# Fitting an antibody Fv to a PucR family regulator

A helical surface that mixes acidic, basic and greasy side chains poses an awkward problem: a binder must cover the nonpolar patches while finding suitable partners for the charges beside them. Here that surface belongs to a Streptomyces PucR family transcriptional regulator, possibly a single domain of it. All structures and outcomes below are predicted by computation, and none is measured.

Target sequence: MSAVDEQAAAPTAPAAEDPIDVGTIEATIAAALRSGTSSMHAGEIVDLERMLRGHIALLLPSARQAAERLWRGGIDWHRRTARLDGIERQTRQGLGDSTFSGLVQVQLLARDCLWLLDEYTMRVAP

Starting Fv: VH: QVQLVQSGAEVKKPGSSVKVSCKASGYDFTSYILHWVRQAPGQGLEWMGWIFPGFGLKQYNEKFKGRVTITADKSTSTAYMELSSLRSEDTAVYYCARGLTTFRYWGQGTTVTVSS VL: DIQMTQSPSSLSASVGDRVTITCKASQNIDDMVAWYQQKPGKAPKSLISSASNLRSGVPSRFSGSGSGTDFTLTISSLQPEDFATYFCQQSLNPLSTFGQGTKVEIK

Co-folded model of the target and the binder:
């Protein structure tokens, strides 16, 4: 990584751009979306939910930054922004939304994480 | 540069088995899912299963779950698909592909012909 | 299983034509559709993910749209190199399913 001091002027002291561990994120998504996830134990569901929330938190800022490079009058900007707004709203519904079944919550988070990971890999993998 | 290089064409008799290899290079083999997809002559694409070599996870299309075995050898960065009890309708080109749900990298394909 | 039904199964068009290929999912898959191009004797190539996200290096004459169950791939001005078979694919989960394919032939 060639970290440049110019990026250190951000108002929040953001971490240097860390490599995204795509393999770990794919593993979490694949586990959450396998057919037969209805046989998961409660501990697995809690662990997956925690990991998925962490992955989304990691991916979301770069997806927002990429969306800001689009033309704001275009369909792509509106679709991406709407999707990102929805993902952010869903991830803020943590333990306060305990009426969701754990499995349903894990599947929703996994779909959001999948979308974010696809967006990320489209940008950084030629 | 990501590459997936598959083993050569095979001609098999009904009732036998075939094992197709897919050697990966240009990336960390253990960190990405590989899929197997086949295509019968003049037909569409049919998903067979996936393997995640680094995490020991795999899943098969129920259509093939009695006959397909997908494995990986991390030391050689090579995935394998074995299809048993071959029938004439298994004649197809077999592809490996890398991606979670959208397949961005594909092997060149391995033609398997099943005939008496 | 999520079924993907493409139409038409084949079409003939001239260079410069606008070509539209449709794909219908058997259930709501949000925007999770990928599109592939396959030329004879070659492996498929991904063109579009998440219904409308064009892969880097794919010409801008290709575009995708749709949400829910109905999806469209459009080639705004067909070129000779666009002769190929096109497949849609649900990308909602790794249990991948593909449409039957649409063969585009040049008149």
């Amino acid at each position: 990584m060639s970290a440049v001091d110019e990026q250190a002027a951000a108002p929040t002291a953001p971490a240097a751009e860390d490599p995204i561990d795509v393999g770990t994120i794919e593993a979490t998504i694949a586990a959450a979306l396998r057919s037969g996830t209805s046989s998961m134990h409660a501990g697995e569901i809690v662990d997956l939910e925690r990991m998925l929330r962490g992955h989304i938190a990691l991916l979301l800022p770069s997806a927002r930054q990429a969306a800001e490079r689009l033309w704001r009058g275009g369909i792509d900007w509106h679709r991406r922004t709407a999707r990102l707004d929805g993902i952010e709203r869903q991830t803020r519904q943590g333990l306060g939304d305990s009426t969701f079944s754990g499995l349903v919550q894990v599947q929703l988070l996994a779909r959001d994480c999948l979308w974010l990971l696809d967006e990320y890999t489209m940008r950084v993998a030629p | 540069q990501v590459q997936l290089v598959q083993s050569g064409a095979e001609v098999k008799k009904p009732g036998s088995s075939v094992k197709v290899s897919c050697k990966a290079s240009g990336y960390d083999f253990t960190s990405y899912i590989l899929h197997w997809v086949r295509q019968a002559p003049g037909q569409g694409l049919e998903w067979m299963g996936w393997i995640f070599p680094g995490f020991g996870l795999k899943q098969y299309n129920e259509k093939f779950k009695g006959r397909v075995t997908i494995t990986a050898d991390k030391s050689t960065s090579t995935a394998y698909m074995e299809l048993s009890s071959l029938r004439s309708e298994d004649t197809a080109v077999y592809y490996c592909a890398r991606g979670l749900t959208t397949f961005r990298y594909w092997g060149q394909g391995t033609t398997v012909t099943v005939s008496s | 299983d999520i079924q993907m039904t493409q139409s038409p199964s084949s079409l003939s068009a001239s260079v410069g034509d606008r070509v539209t290929i449709t794909c219908k999912a058997s259930q709501n898959i949000d925007d999770m559709v990928a599109w592939y191009q396959q030329k004879p004797g070659k492996a498929p190539k991904s063109l579009i993910s998440s219904a409308s996200n064009l892969r880097s290096g794919v010409p801008s004459r290709f575009s995708g749209s749709g949400s829910g169950t109905d999806f469209t791939l459009t080639i705004s001005s067909l070129q000779p190199e666009d002769f190929a078979t096109y497949f849609c694919q649900q990308s909602l989960n790794p249990l991948s399913t593909f449409g039957q394919g649409t063969k585009v032939e040049i008149k």

Numbering runs sequentially along each chain, with no antibody scheme. Each mutant is made from the running best and compared with it.

## The light-chain loops

Light-chain L95Y ranks about the same as the starting design and is set aside. The CDR-L3 leucine has no consistent partner, and the larger tyrosine only grazes target L33 and S35. Light-chain S56 picks up packing against target P126, with no evident benefit.

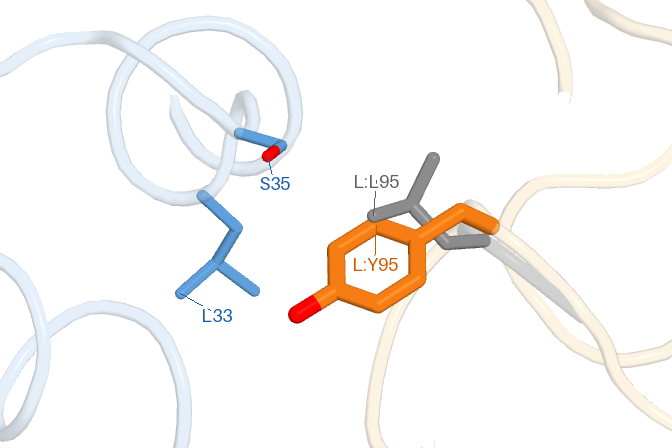
Light-chain L95Y near target L33 and S35, with the old side chain gray, the new one orange and target residues blue. In every panel, a dashed line is a polar contact in that particular model; a bond that most other predictions lack is treated as absent in the text.

Light-chain R55Y with P94S ranks far worse, and the complex cannot be modelled with confidence. Before the swaps, R55 in CDR-L2 lies against target M122, and P94 in CDR-L3 against target L33. Losing the flexible arginine or the loop-stiffening proline could each be responsible.

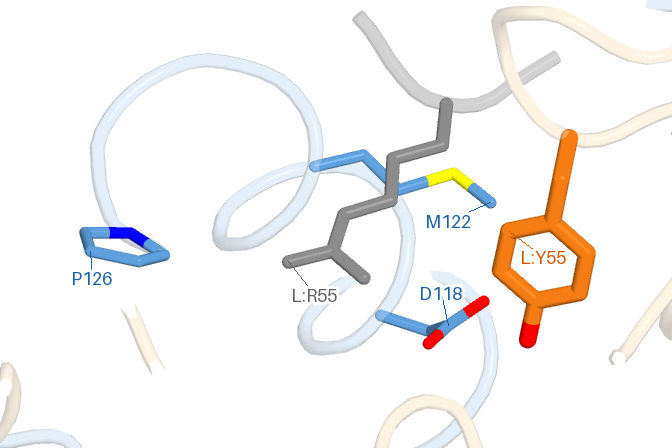
Light-chain R55Y with target D118, M122 and P126.

## CDR-H1 and its neighbours

Heavy-chain S31R with light-chain L54R leaves the ranking about level, so neither is kept. The CDR-H1 serine only brushes target G23 and E26, whereas arginine reaches a salt bridge with target D21 and a hydrogen bond with T24. Light-chain position 54 skims target M122 either way. Heavy-chain I33 loses its backbone hydrogen bond to target E26, which may offset the gains.

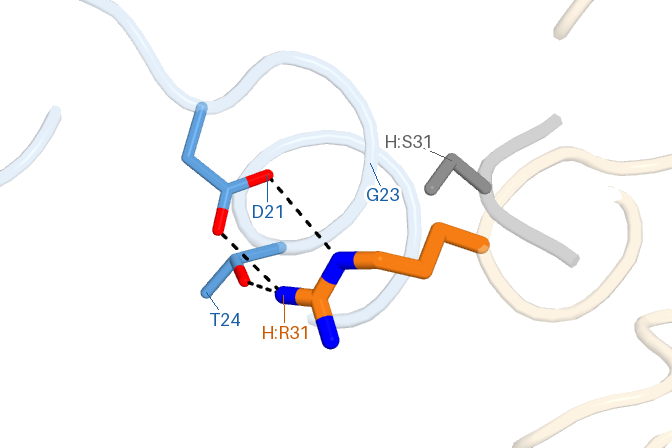
Heavy-chain S31R with target D21, G23 and T24.

Heavy-chain Q59H with light-chain S49L ranks far worse and yields no reliable structure. Q59 in CDR-H2 originally hydrogen-bonds to target S35, and the framework S49 to target D118. Leucine cannot make that bond and puts hydrocarbon beside a carboxylate, a plausible cost, though the histidine may contribute too.

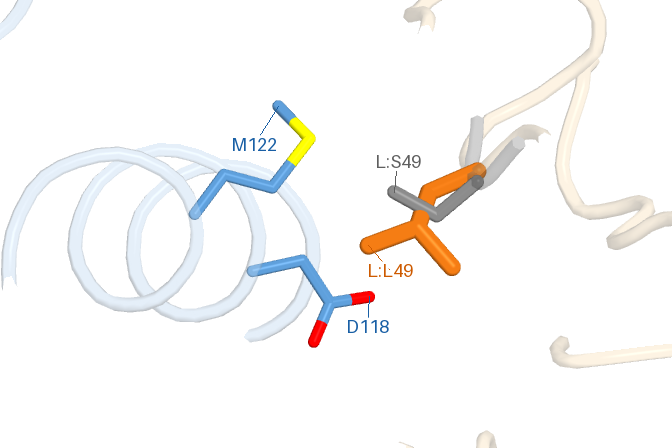
Light-chain S49L with target D118 and M122.

The mutant combining heavy-chain I33Y and L100M also ranks far worse, with its placement uncertain. In the running best, the I33 backbone bonds to target E26, while L100 in CDR-H3 rests on target E26, I29 and L114. A bulky ring and a longer side chain may crowd this shared area, but their effects cannot be separated.

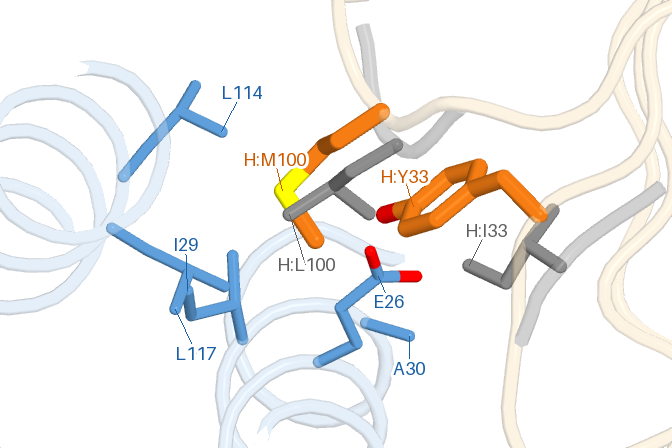
Heavy-chain L100M and I33Y with target E26, I29, A30, L114 and L117.

Light-chain S52V makes no real difference to the ranking and is dropped. The CDR-L2 serine has no lasting target contact, and valine just reaches target R79, probably too lightly to matter.

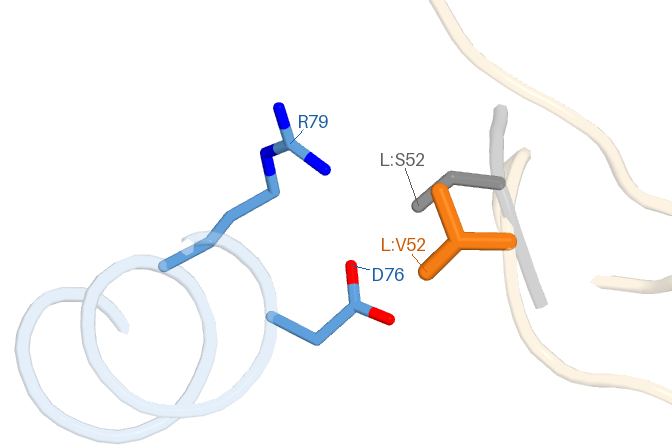
Light-chain S52V with target D76 and R79.

Heavy-chain I33H ranks better and becomes the running best. Histidine retains the backbone bond to target E26 and adds a side-chain hydrogen bond to it, which isoleucine cannot offer. That polar partner for the carboxylate is the likely benefit. Elsewhere, heavy-chain R104 and Y105 gain packing on target T121 and P126 respectively, while heavy-chain F52, F55 and L100 each give some up.

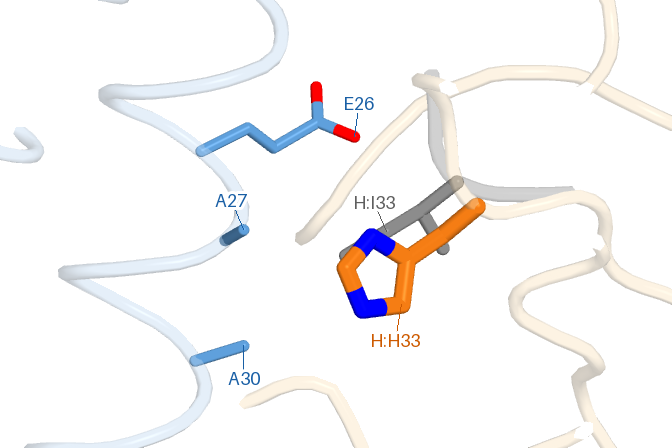
Heavy-chain I33H with target E26, A27 and A30.

## Around target R80 and D21

Light-chain N53R ranks far worse than the new running best. The neutral CDR-L2 asparagine hydrogen-bonds to target R80. Arginine forms a salt bridge with target D118 and packs against E119 and M122, but it also brings positive charge close to R80. Repulsion and the lost hydrogen bond seem to outweigh the added contacts.

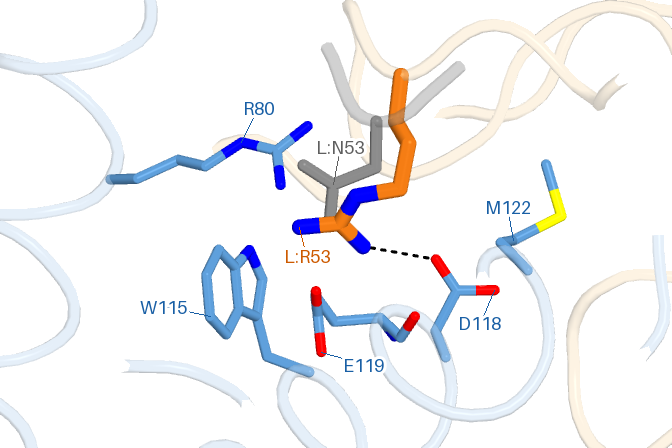
Light-chain N53R with target R80, W115, D118, E119 and M122.

With heavy-chain S31D, the design ranks worse. Where serine makes only glancing contact, aspartate packs on target G23 but sits near the equally negative D21. Repulsion is the probable cause, although the opposite charge brought no net gain in the earlier S31R pair. Heavy-chain Y32 also loses its contact with target G23.

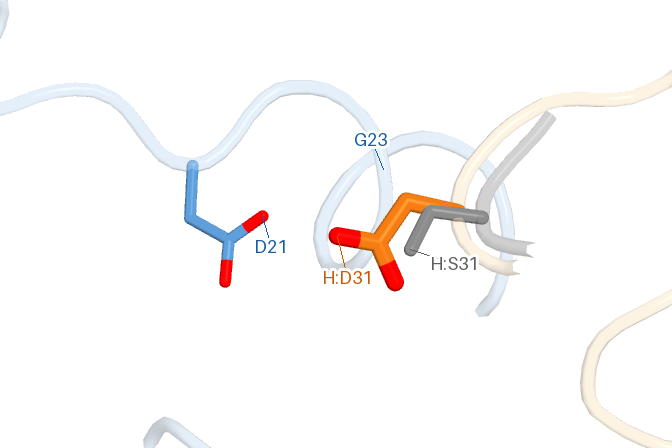
Heavy-chain S31D with target D21 and G23.

Heavy-chain Y32F with light-chain N53K ranks far worse, and no dependable pose emerges. Y32 in CDR-H1 had covered target V22 and G23, and phenylalanine removes only its hydroxyl. Lysine again replaces the partner of target R80 with a positive charge, making it the stronger suspect, though neither swap is tested alone.

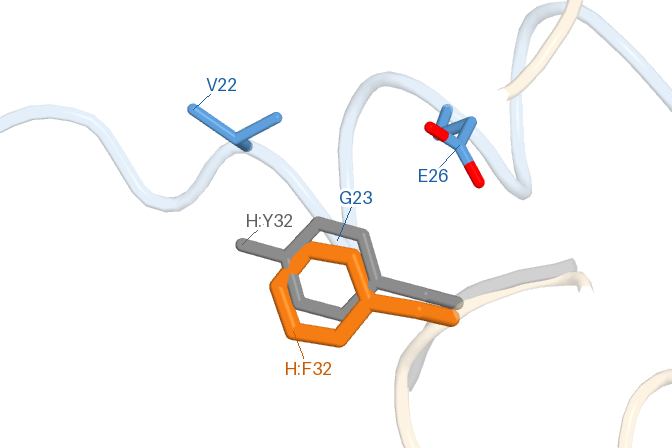
Heavy-chain Y32F, laid onto the earlier design's pose, with target V22, G23 and E26.

Pairing light-chain M32F with N53R likewise ranks far worse, leaving the binding geometry unresolved. The CDR-L1 methionine had packed against target L114 and W115. Since N53R does comparable harm alone, this mutant says little about phenylalanine.

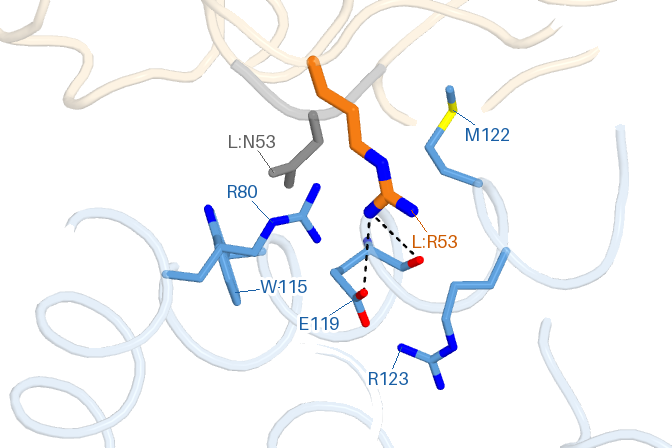
Light-chain N53R with target R80, W115, E119, M122 and R123.

Heavy-chain Y32H with light-chain N53R ranks worse. Histidine trades the tyrosine's packing on target V22 and G23 for packing and a hydrogen bond with E26. The arginine now forms a salt bridge with target E119 but remains beside R80, and light-chain S50 and S56 lose contacts with target W115 and M122 respectively. The drop is smaller than with N53R alone, suggesting that the histidine compensates in part.

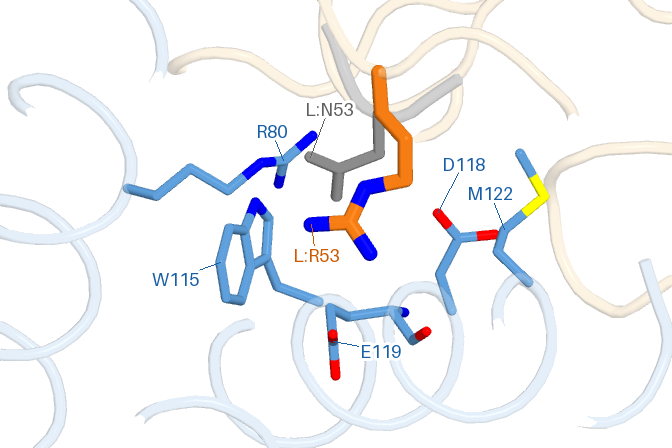
Light-chain N53R with target R80, W115, D118, E119 and M122.

## Around target E26 and D118

A mutant carrying heavy-chain S31G and Y32K ranks worse. Glycine, like serine, hardly reaches target G23 and E26. Lysine keeps the tyrosine's contact with target V22, loses G23 and forms no salt bridge with E26. Reduced packing or a floppier loop could explain the decline.

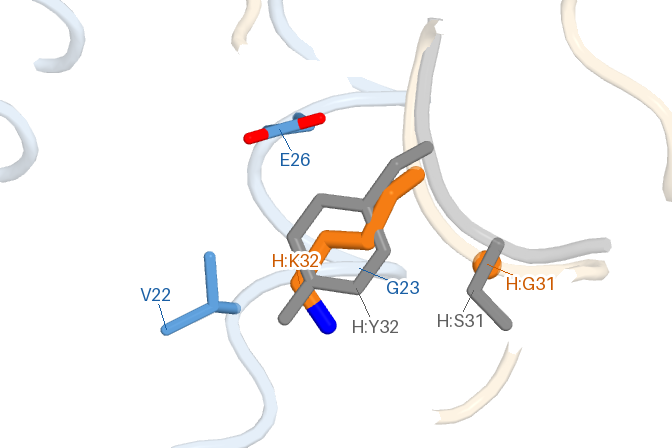
Heavy-chain Y32K and S31G with target V22, G23 and E26.

Light-chain S49K with S91G ranks far worse, and the prediction finds no trustworthy arrangement. In the running best, S49 sits against target M122, while S91 in CDR-L3 only skirts target L114. Both this lysine and the earlier leucine are larger than serine, so space at position 49 may be tight, but each comes with another swap.

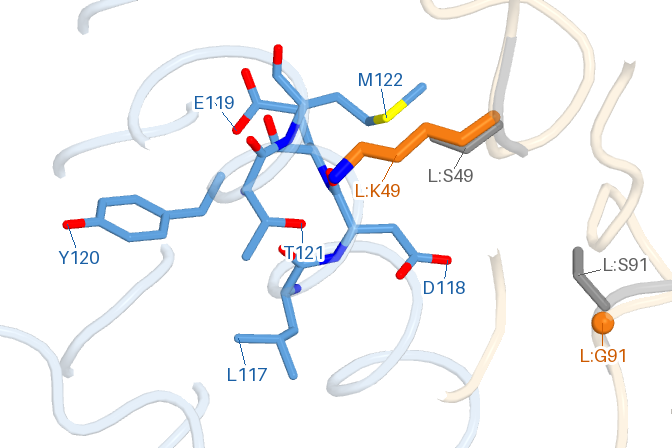
Light-chain S49K and S91G, laid onto the earlier design's pose, with target L117, D118, E119, Y120, T121 and M122.

Heavy-chain Y32H with F55N ranks better, and both swaps join I33H in the running best. Histidine gives up target G23 but keeps V22 and hydrogen-bonds to E26, which now has two neighbouring histidines as partners. In CDR-H2, neither F55 nor its replacement holds a stable target contact. The contacts therefore point to Y32H, although a contribution from F55N cannot be excluded.

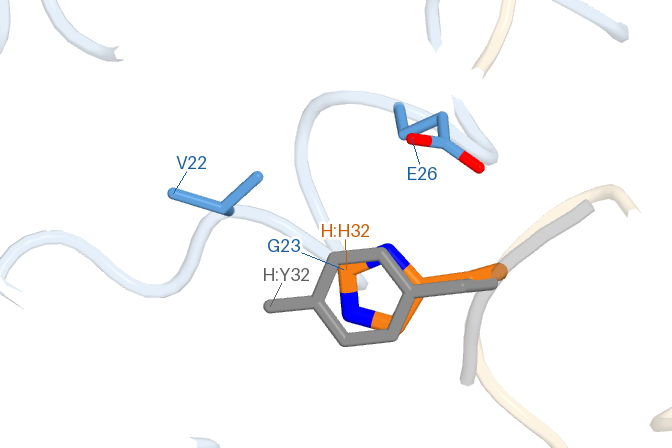
Heavy-chain Y32H with target V22, G23 and E26.

Heavy-chain R104H with light-chain M32F ranks better again, and both are kept. In CDR-H3, histidine exchanges the arginine's hydrogen bonds to the backbone of target T121 and A125 for one to D118, while still packing on T121 and M122. Phenylalanine preserves the methionine's contacts with target L114 and W115 and extends to R111. A new carboxylate partner and broader aromatic packing could both help, and neither swap can take sole credit.

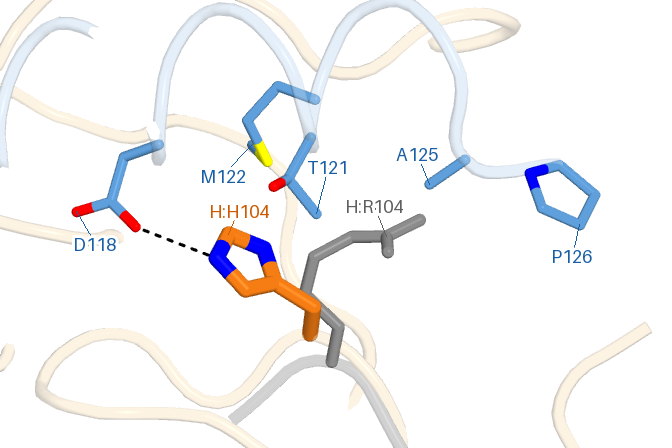
Heavy-chain R104H with target D118, T121, M122, A125 and P126.

## What the site asks of a binder

The best design overall carries heavy-chain Y32H, I33H, F55N and R104H plus light-chain M32F. It ranks far better than the start, and its interface is predicted with confidence.

Final Fv: VH: QVQLVQSGAEVKKPGSSVKVSCKASGYDFTSHHLHWVRQAPGQGLEWMGWIFPGNGLKQYNEKFKGRVTITADKSTSTAYMELSSLRSEDTAVYYCARGLTTFHYWGQGTTVTVSS VL: DIQMTQSPSSLSASVGDRVTITCKASQNIDDFVAWYQQKPGKAPKSLISSASNLRSGVPSRFSGSGSGTDFTLTISSLQPEDFATYFCQQSLNPLSTFGQGTKVEIK

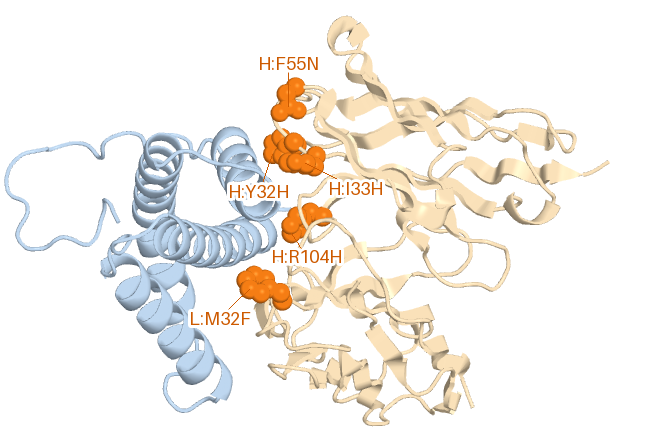
The whole final complex, with the target pale blue, the binder pale orange and side chains that differ from the start as orange spheres.

The predictions favor compact hydrogen-bonding partners for the target's acids: heavy-chain H32 and H33 at E26, and heavy-chain T102 and H104 at D118. Only H33 is supported by a swap made alone. The target's basic residues are met by neutral light-chain N53 at R80 and acidic light-chain D31 at R83.

Between these polar anchors, the models favor nonpolar cover, with heavy-chain L100 over target I29 and A30, and light-chain F32 over target L114 and W115. Target M122 is enclosed by heavy-chain H104 and light-chain S49 and R55.

They argue against positive charge at light-chain 53, beside target R80, and negative charge at heavy-chain 31, beside target D21. On weaker evidence from paired swaps, they also favor keeping light-chain 49 small. Glancing contacts at the rim bring no predicted gain, and a new salt bridge need not help when it costs an existing hydrogen bond.